# A nanobody interface with the HflD homolog

The target is the High frequency lysogenization protein HflD homolog.

Target sequence: MSDKFQDRTMAFAGICQAAYLVQKVARDGSCDEAALRESLSSILVTNPSQPLEVFNNTHLAIRDGYRALVEQLGADGSQKNAELTRYVVSLIALERKLAKRKDILNMLGERISQIGRQQQHFDLLDEQILANMASIYSDLISPIGPRIQVAGTPLFLQQPLVQHKVRALLLAGIRACVLWRQLGGSRTQIIFARKKMVELAKRY

Starting nanobody, numbered sequentially along the chain: EVQLVESGGGLVQAGESLRLSCAASGSSISGKVAGWYRQPPGKQREGVAAINGDGLTVYAESVKGRFAISKANAKNTVYLQMNSLRPEDTAVYYCKVSRGNTEYWGQGTQVTVSS

All structures, and the effect of every edit, are inferred from computational predictions rather than measured.

## The CDR2 face

The first mutant, N52F, loses heavily on predicted affinity against the starting design, which is the incumbent until a mutant surpasses it. In the binder's CDR2, N52 hydrogen-bonds to the backbone of target D28 and rests against D28 and F156. Phenylalanine cannot form that bond and needs more room, and either change may explain why the mutant has no reliable docked arrangement.

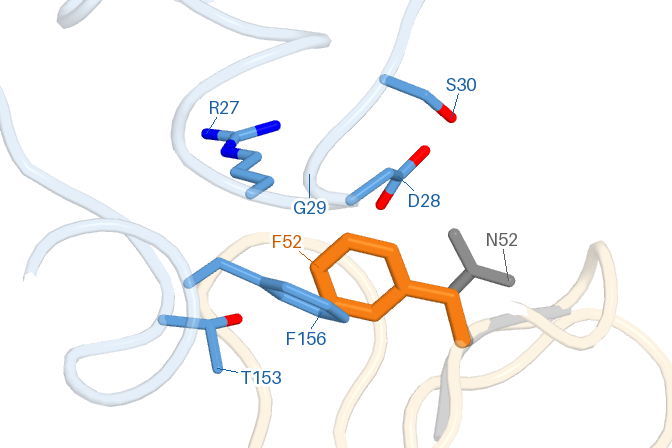
N52F is laid onto the incumbent's pose near target D28, S30 and F156, with the old side chain gray, the new one orange and target residues blue. Only one of the repeated predictions is pictured each time, with dashes for its possible hydrogen bonds; some don't hold up in repeat predictions, and the text doesn't count them.

When introduced into this binder, V58Y severely impairs predicted binding. The CDR2 valine sits against target L155, F156 and Q159, a largely hydrophobic patch, whereas the tyrosine mutant cannot be placed with confidence. A large ring probably does not fit the space there.

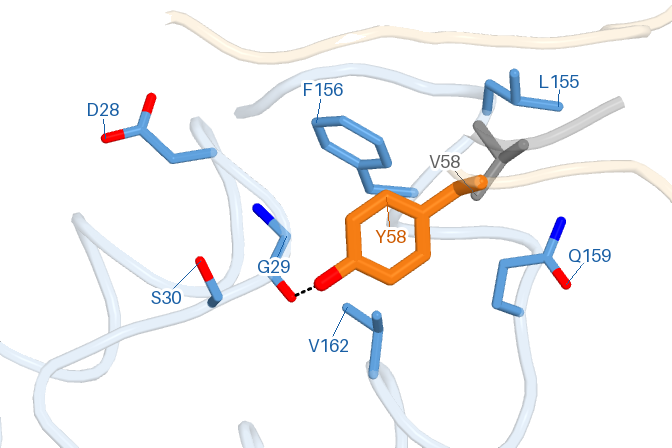
V58Y is shown with target L155, F156, Q159 and V162.

With Y59R in place, modelled binding is about the same as for the incumbent. Tyrosine and arginine at this CDR2 position both only graze target L155 and Q159, which suggests that the side chain contributes little. The edit is not kept.

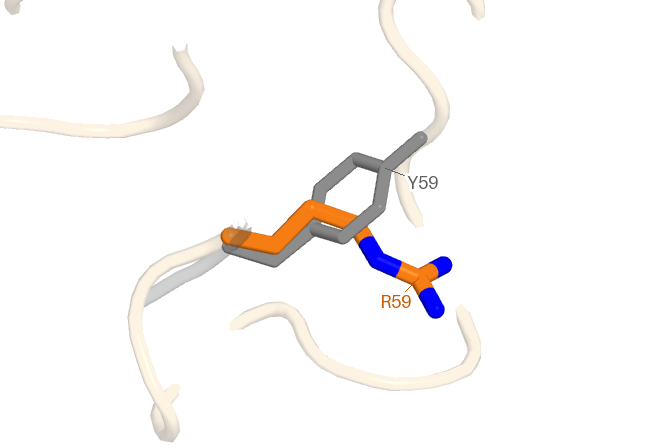
Y59R is shown with no target residue close enough to be drawn.

For N52K together with N101T, the predicted binding outlook is strongly negative. The pair removes the asparagine that bonds to the backbone of target D28 and alters a CDR3 residue in faint contact with target R27 and E83. No dependable complex emerges, and this mutant alone cannot divide the loss between its edits.

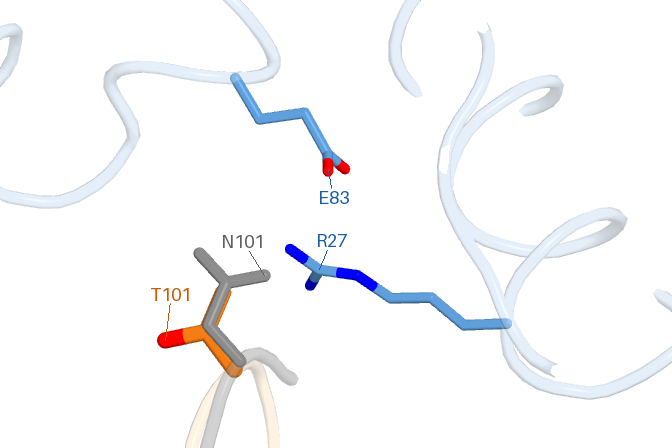
N101T is laid onto the incumbent's pose beside target R27 and E83.

If D54N is introduced, binding is expected to weaken. Binder D54, in CDR2, only brushes target S30, yet exchanging its carboxylate for a neutral amide leaves the binding mode uncertain. The contacts do not explain this loss.

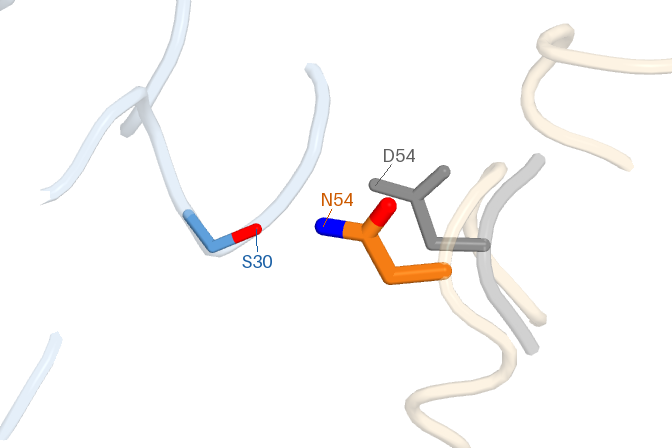
D54N is shown next to target S30.

Against the incumbent, the mutant carrying A50R and N52Y loses by a wide margin on computed affinity. In CDR2, the small A50 lies against target L155, while N52 supplies the bond to target D28. Both replacements are much bulkier, and the mutant has no trustworthy pose. Crowding and the missing hydrogen bond are plausible causes, although neither edit is isolated.

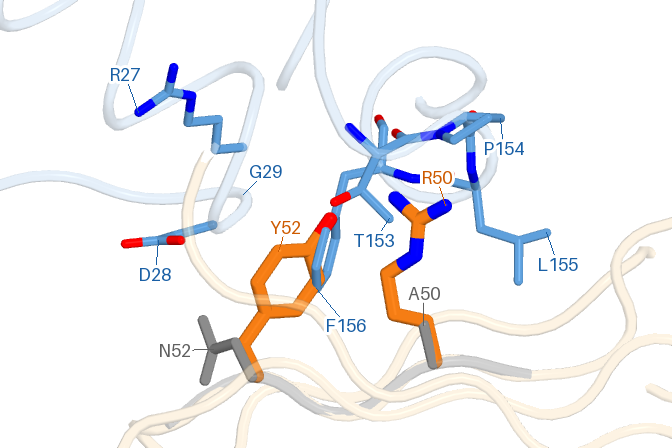
A50R and N52Y are laid onto the incumbent's pose near target D28, T153, L155 and F156.

Introduced together, L56Y and V58T impair predicted binding. Binder L56 spans target G29 and F156, and V58 covers the adjoining surface at target L155, F156 and Q159. The mutant's own contacts are unresolved. Both edits add a hydroxyl where an aliphatic side chain meets the target, which may suit this surface poorly, but either could be responsible.

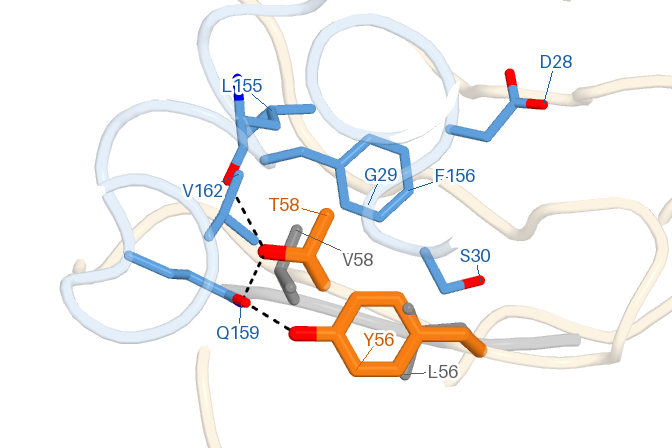
L56Y and V58T are shown with target G29, L155, F156 and Q159.

With N52K alone in place, predicted binding is far weaker than for the incumbent, which is still the starting design. The docking is again unreliable, so the lysine is enough to cause a large loss without N101T. Since a flexible cation fares as badly as an aromatic ring, the likely requirement is a short polar side chain that can bond to the backbone of target D28.

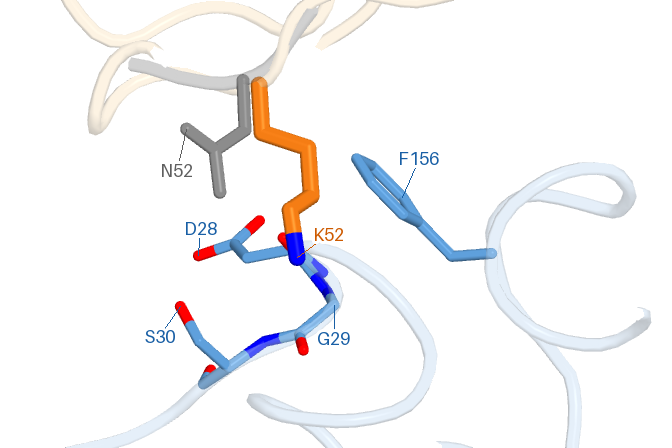
N52K is laid onto the incumbent's pose among target D28, G29, S30 and F156.

## CDR3 and CDR2 positions 50 and 54

The predicted binding outlook for G100L is strongly positive. Glycine at this CDR3 position scarcely reaches target R27, whereas leucine lies against target Q23 and forms a hydrogen bond to R27 through its backbone. Both target residues are helical, and their long side chains have aliphatic stretches that a leucine can cover. Replacing a flexible glycine may also steady the loop. The G100L mutant becomes the incumbent.

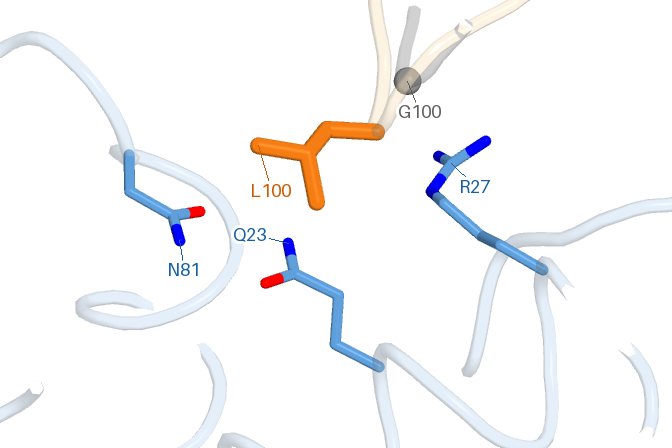
G100L is shown with target Q23, R27 and N81.

If A50V is added, binding is expected to improve. In the current incumbent, binder A50 makes only marginal contact with target T153, L155 and F156, and valine settles against all of them. Its additional methyl groups appear to fill a small hydrophobic gap beside CDR2. Elsewhere, binder L100 gains contact with target K24. A50V is carried forward alongside G100L.

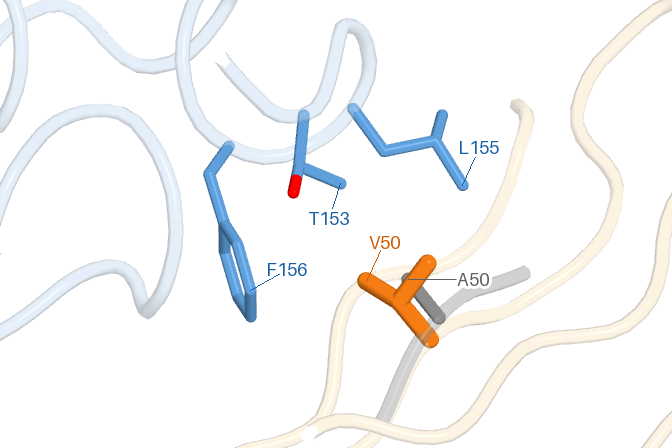
A50V is shown facing target T153, L155 and F156.

Against this incumbent, the mutant with L100I and N101E ties on predicted affinity. Isoleucine keeps the backbone bond to target R27 but gives up leucine's packing with target Q23 and K24. At binder position 101, asparagine leans on target R27 and E83, while glutamate retains only E83 and brings a like charge close to it. These changes look unfavorable, so the contacts do not account for the tie. Neither edit is retained.

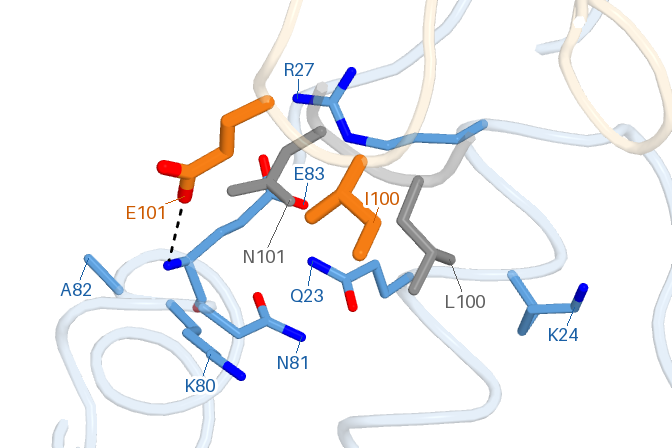
L100I and N101E are shown with target Q23, K24, R27 and E83.

When introduced as a pair, D54N and L100R impair modelled binding. Binder position 54 stays in faint contact with target S30. R100 preserves the backbone bond to target R27 but loses the packing on Q23 and K24, and new hydrogen bonds from binder N101 to target R27 and the K80 backbone do not prevent the decline. Arginine may be unwelcome near the positive K24 and R27, but D54N is unfavorable by itself in the starting design, so the loss cannot be assigned to L100R.

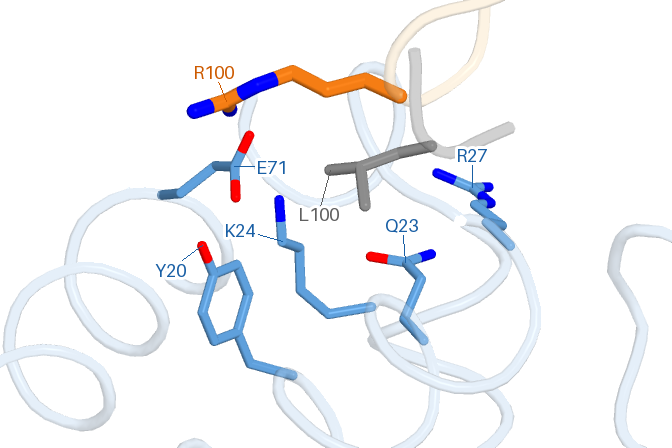
L100R is shown near target Y20, Q23, K24, R27 and E71.

## The CDR2 turn, its flanking strands and the CDR3 edge

With D54K and V58G in place, predicted binding is stronger than for the incumbent. Where binder D54 only skims target S30, K54 hydrogen-bonds to the backbone of C31 in the same target loop. G58 gives up most of valine's contact with target L155, F156 and Q159, but its neighbors gain backbone hydrogen bonds, from binder T57 to target Q159 and from binder Y59 to target Q158. Binder V33, in CDR1, also comes to rest on target F156.

One reading is that removing the side chain at position 58 lets the strand approach closely enough for its backbone to engage the glutamines. This would fit the poor result with tyrosine, although the paired edits do not isolate the effect. Both enter the incumbent.

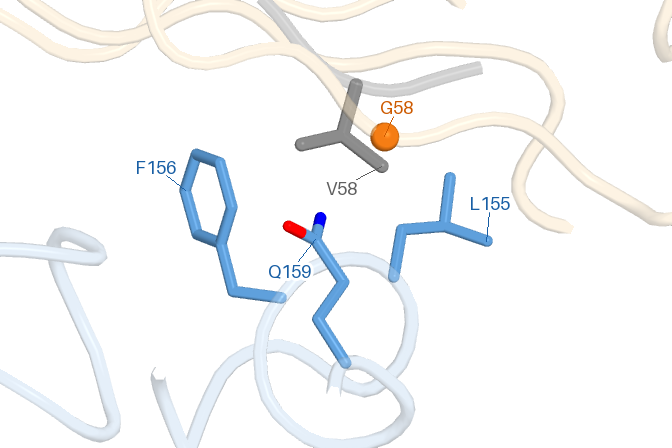
V58G is shown opposite target L155, F156 and Q159.

For K54G, the computed binding outlook is neutral. Glycine loses the bond to the backbone of target C31 and makes no lasting contact in its place, so that bond seems dispensable. The preceding gain may therefore owe more to V58G, or to the removal of aspartate, than to lysine itself. The incumbent keeps K54.

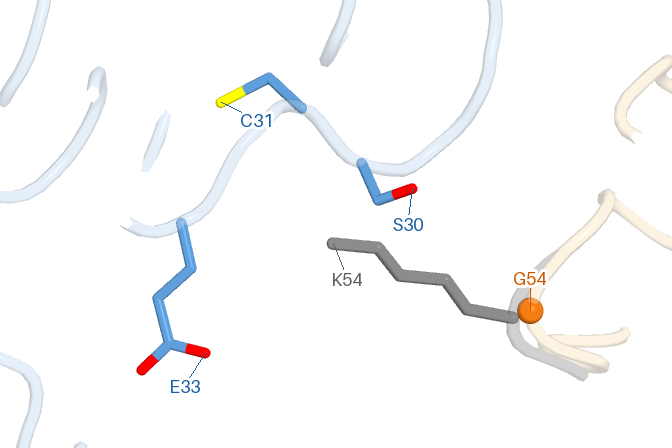
K54G is shown with target S30, C31 and E33.

If G58E and Y59D are introduced, binding is expected to weaken sharply. In the incumbent, G58 lies lightly over target L155, F156 and Q159, and the Y59 backbone bonds to target Q158. The mutant yields no credible complex. Restoring a side chain at position 58 could push the strand away, and adjacent carboxylates would be costly to bury near a hydrophobic patch, but the share of each edit is unknown.

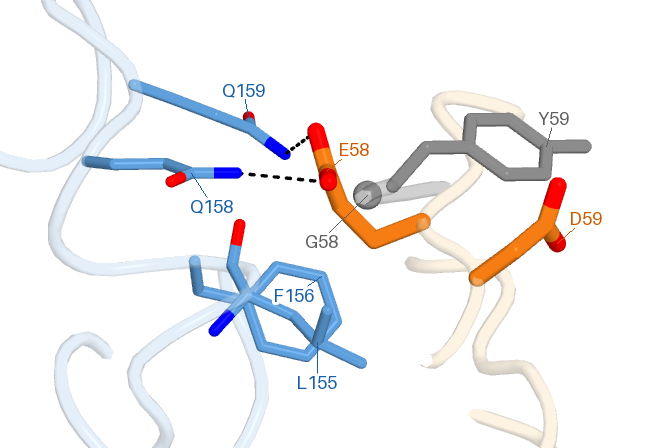
G58E and Y59D are shown with target L155, F156, Q158 and Q159.

The mutant combining N52Y and Y59Q falls far behind the incumbent on predicted affinity. Binder N52 now hydrogen-bonds to target S30 as well as the D28 backbone, and it contacts target F156, while binder Y59 holds target Q158 through its backbone. The mutant's placement is too uncertain to assign contacts. N52Y is the likelier cause, given the other losses at position 52, although Y59Q is not tested separately.

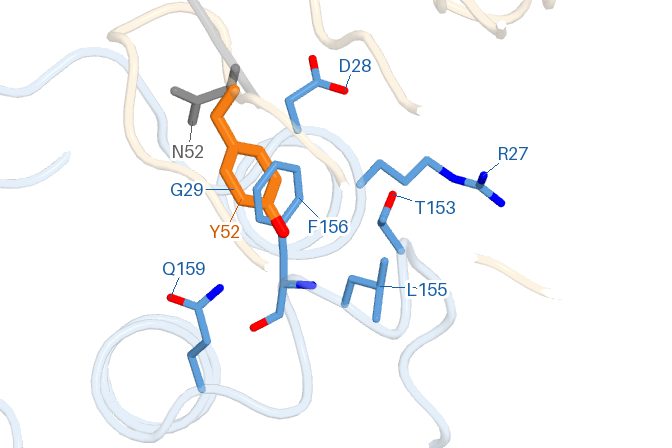
N52Y is laid onto the incumbent's pose near target D28, G29, L155 and F156.

When introduced into this binder, I51L has no appreciable effect on predicted binding. Either isomer at this CDR2 position makes only glancing contact with target F156, so the change of branching probably matters little to the interface. I51 stays.

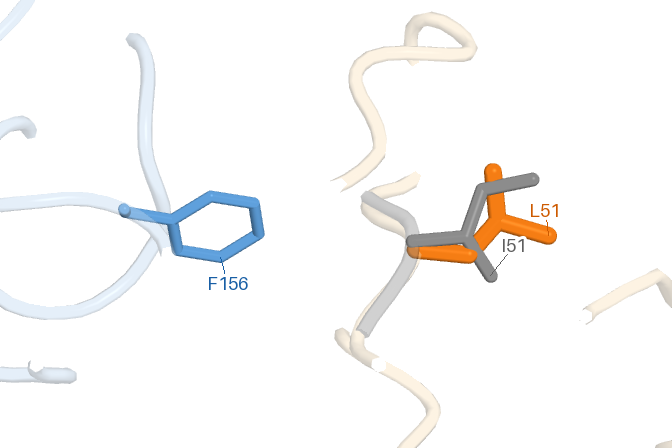
I51L is shown beside target F156.

With N101R in place, computed binding is about level with that of the incumbent. The CDR3 asparagine hydrogen-bonds to target R27. Arginine instead lies against target R27 and N81, forms a salt bridge with target E71, and hydrogen-bonds to N81 and the backbone of target K80. The cost of ordering and desolvating a long charged side chain may offset these added contacts. The edit is not adopted.

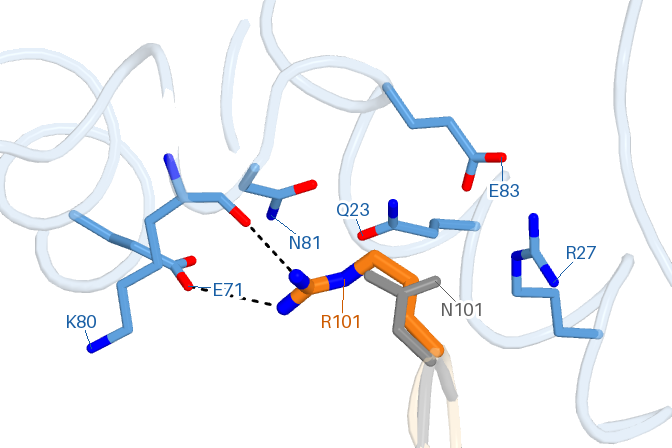
N101R is shown with target R27, E71, K80 and N81.

## The interface as a whole

The best design carries A50V, D54K, V58G and G100L. It is predicted to bind far better than the starting nanobody, and its interface is modelled with confidence.

Final sequence: EVQLVESGGGLVQAGESLRLSCAASGSSISGKVAGWYRQPPGKQREGVAVINGKGLTGYAESVKGRFAISKANAKNTVYLQMNSLRPEDTAVYYCKVSRLNTEYWGQGTQVTVSS

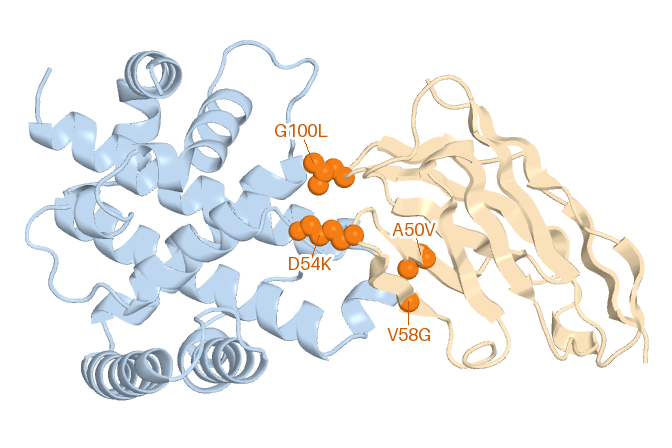
The whole final complex is shown with the target pale blue, the binder pale orange and the side chains that differ from the start as orange spheres.

The predictions favor a binder whose CDR2 bridges the target's D28 to C31 segment and its hydrophobic patch at L155 and F156. Binder position 52 appears to need the compact amide of asparagine, which bonds to target D28 and S30. Around it, modest aliphatic side chains at binder V33, V50 and L56 surround target F156, with valine preferred to alanine at position 50. Glycine at position 58, introduced together with K54, accompanies backbone bonds from binder T57 and Y59 to target Q159 and Q158.

In CDR3, the predictions strongly favor leucine over glycine at position 100. In the final complex it covers target Q23 and K24, and its backbone bond now goes to target D28, while binder N101 bonds to target R27. The binder tolerates I51L, K54G, Y59R and N101R in the designs where they are tried, without predicted gain.

The predictions disfavor aromatic or long charged side chains at binder position 52, a bulky ring at position 58 and asparagine at position 54. Arginine at 50 or 100, tyrosine at 56, threonine at 58 and acidic residues at 58 and 59 also warrant caution, although the evidence against each comes only from paired edits.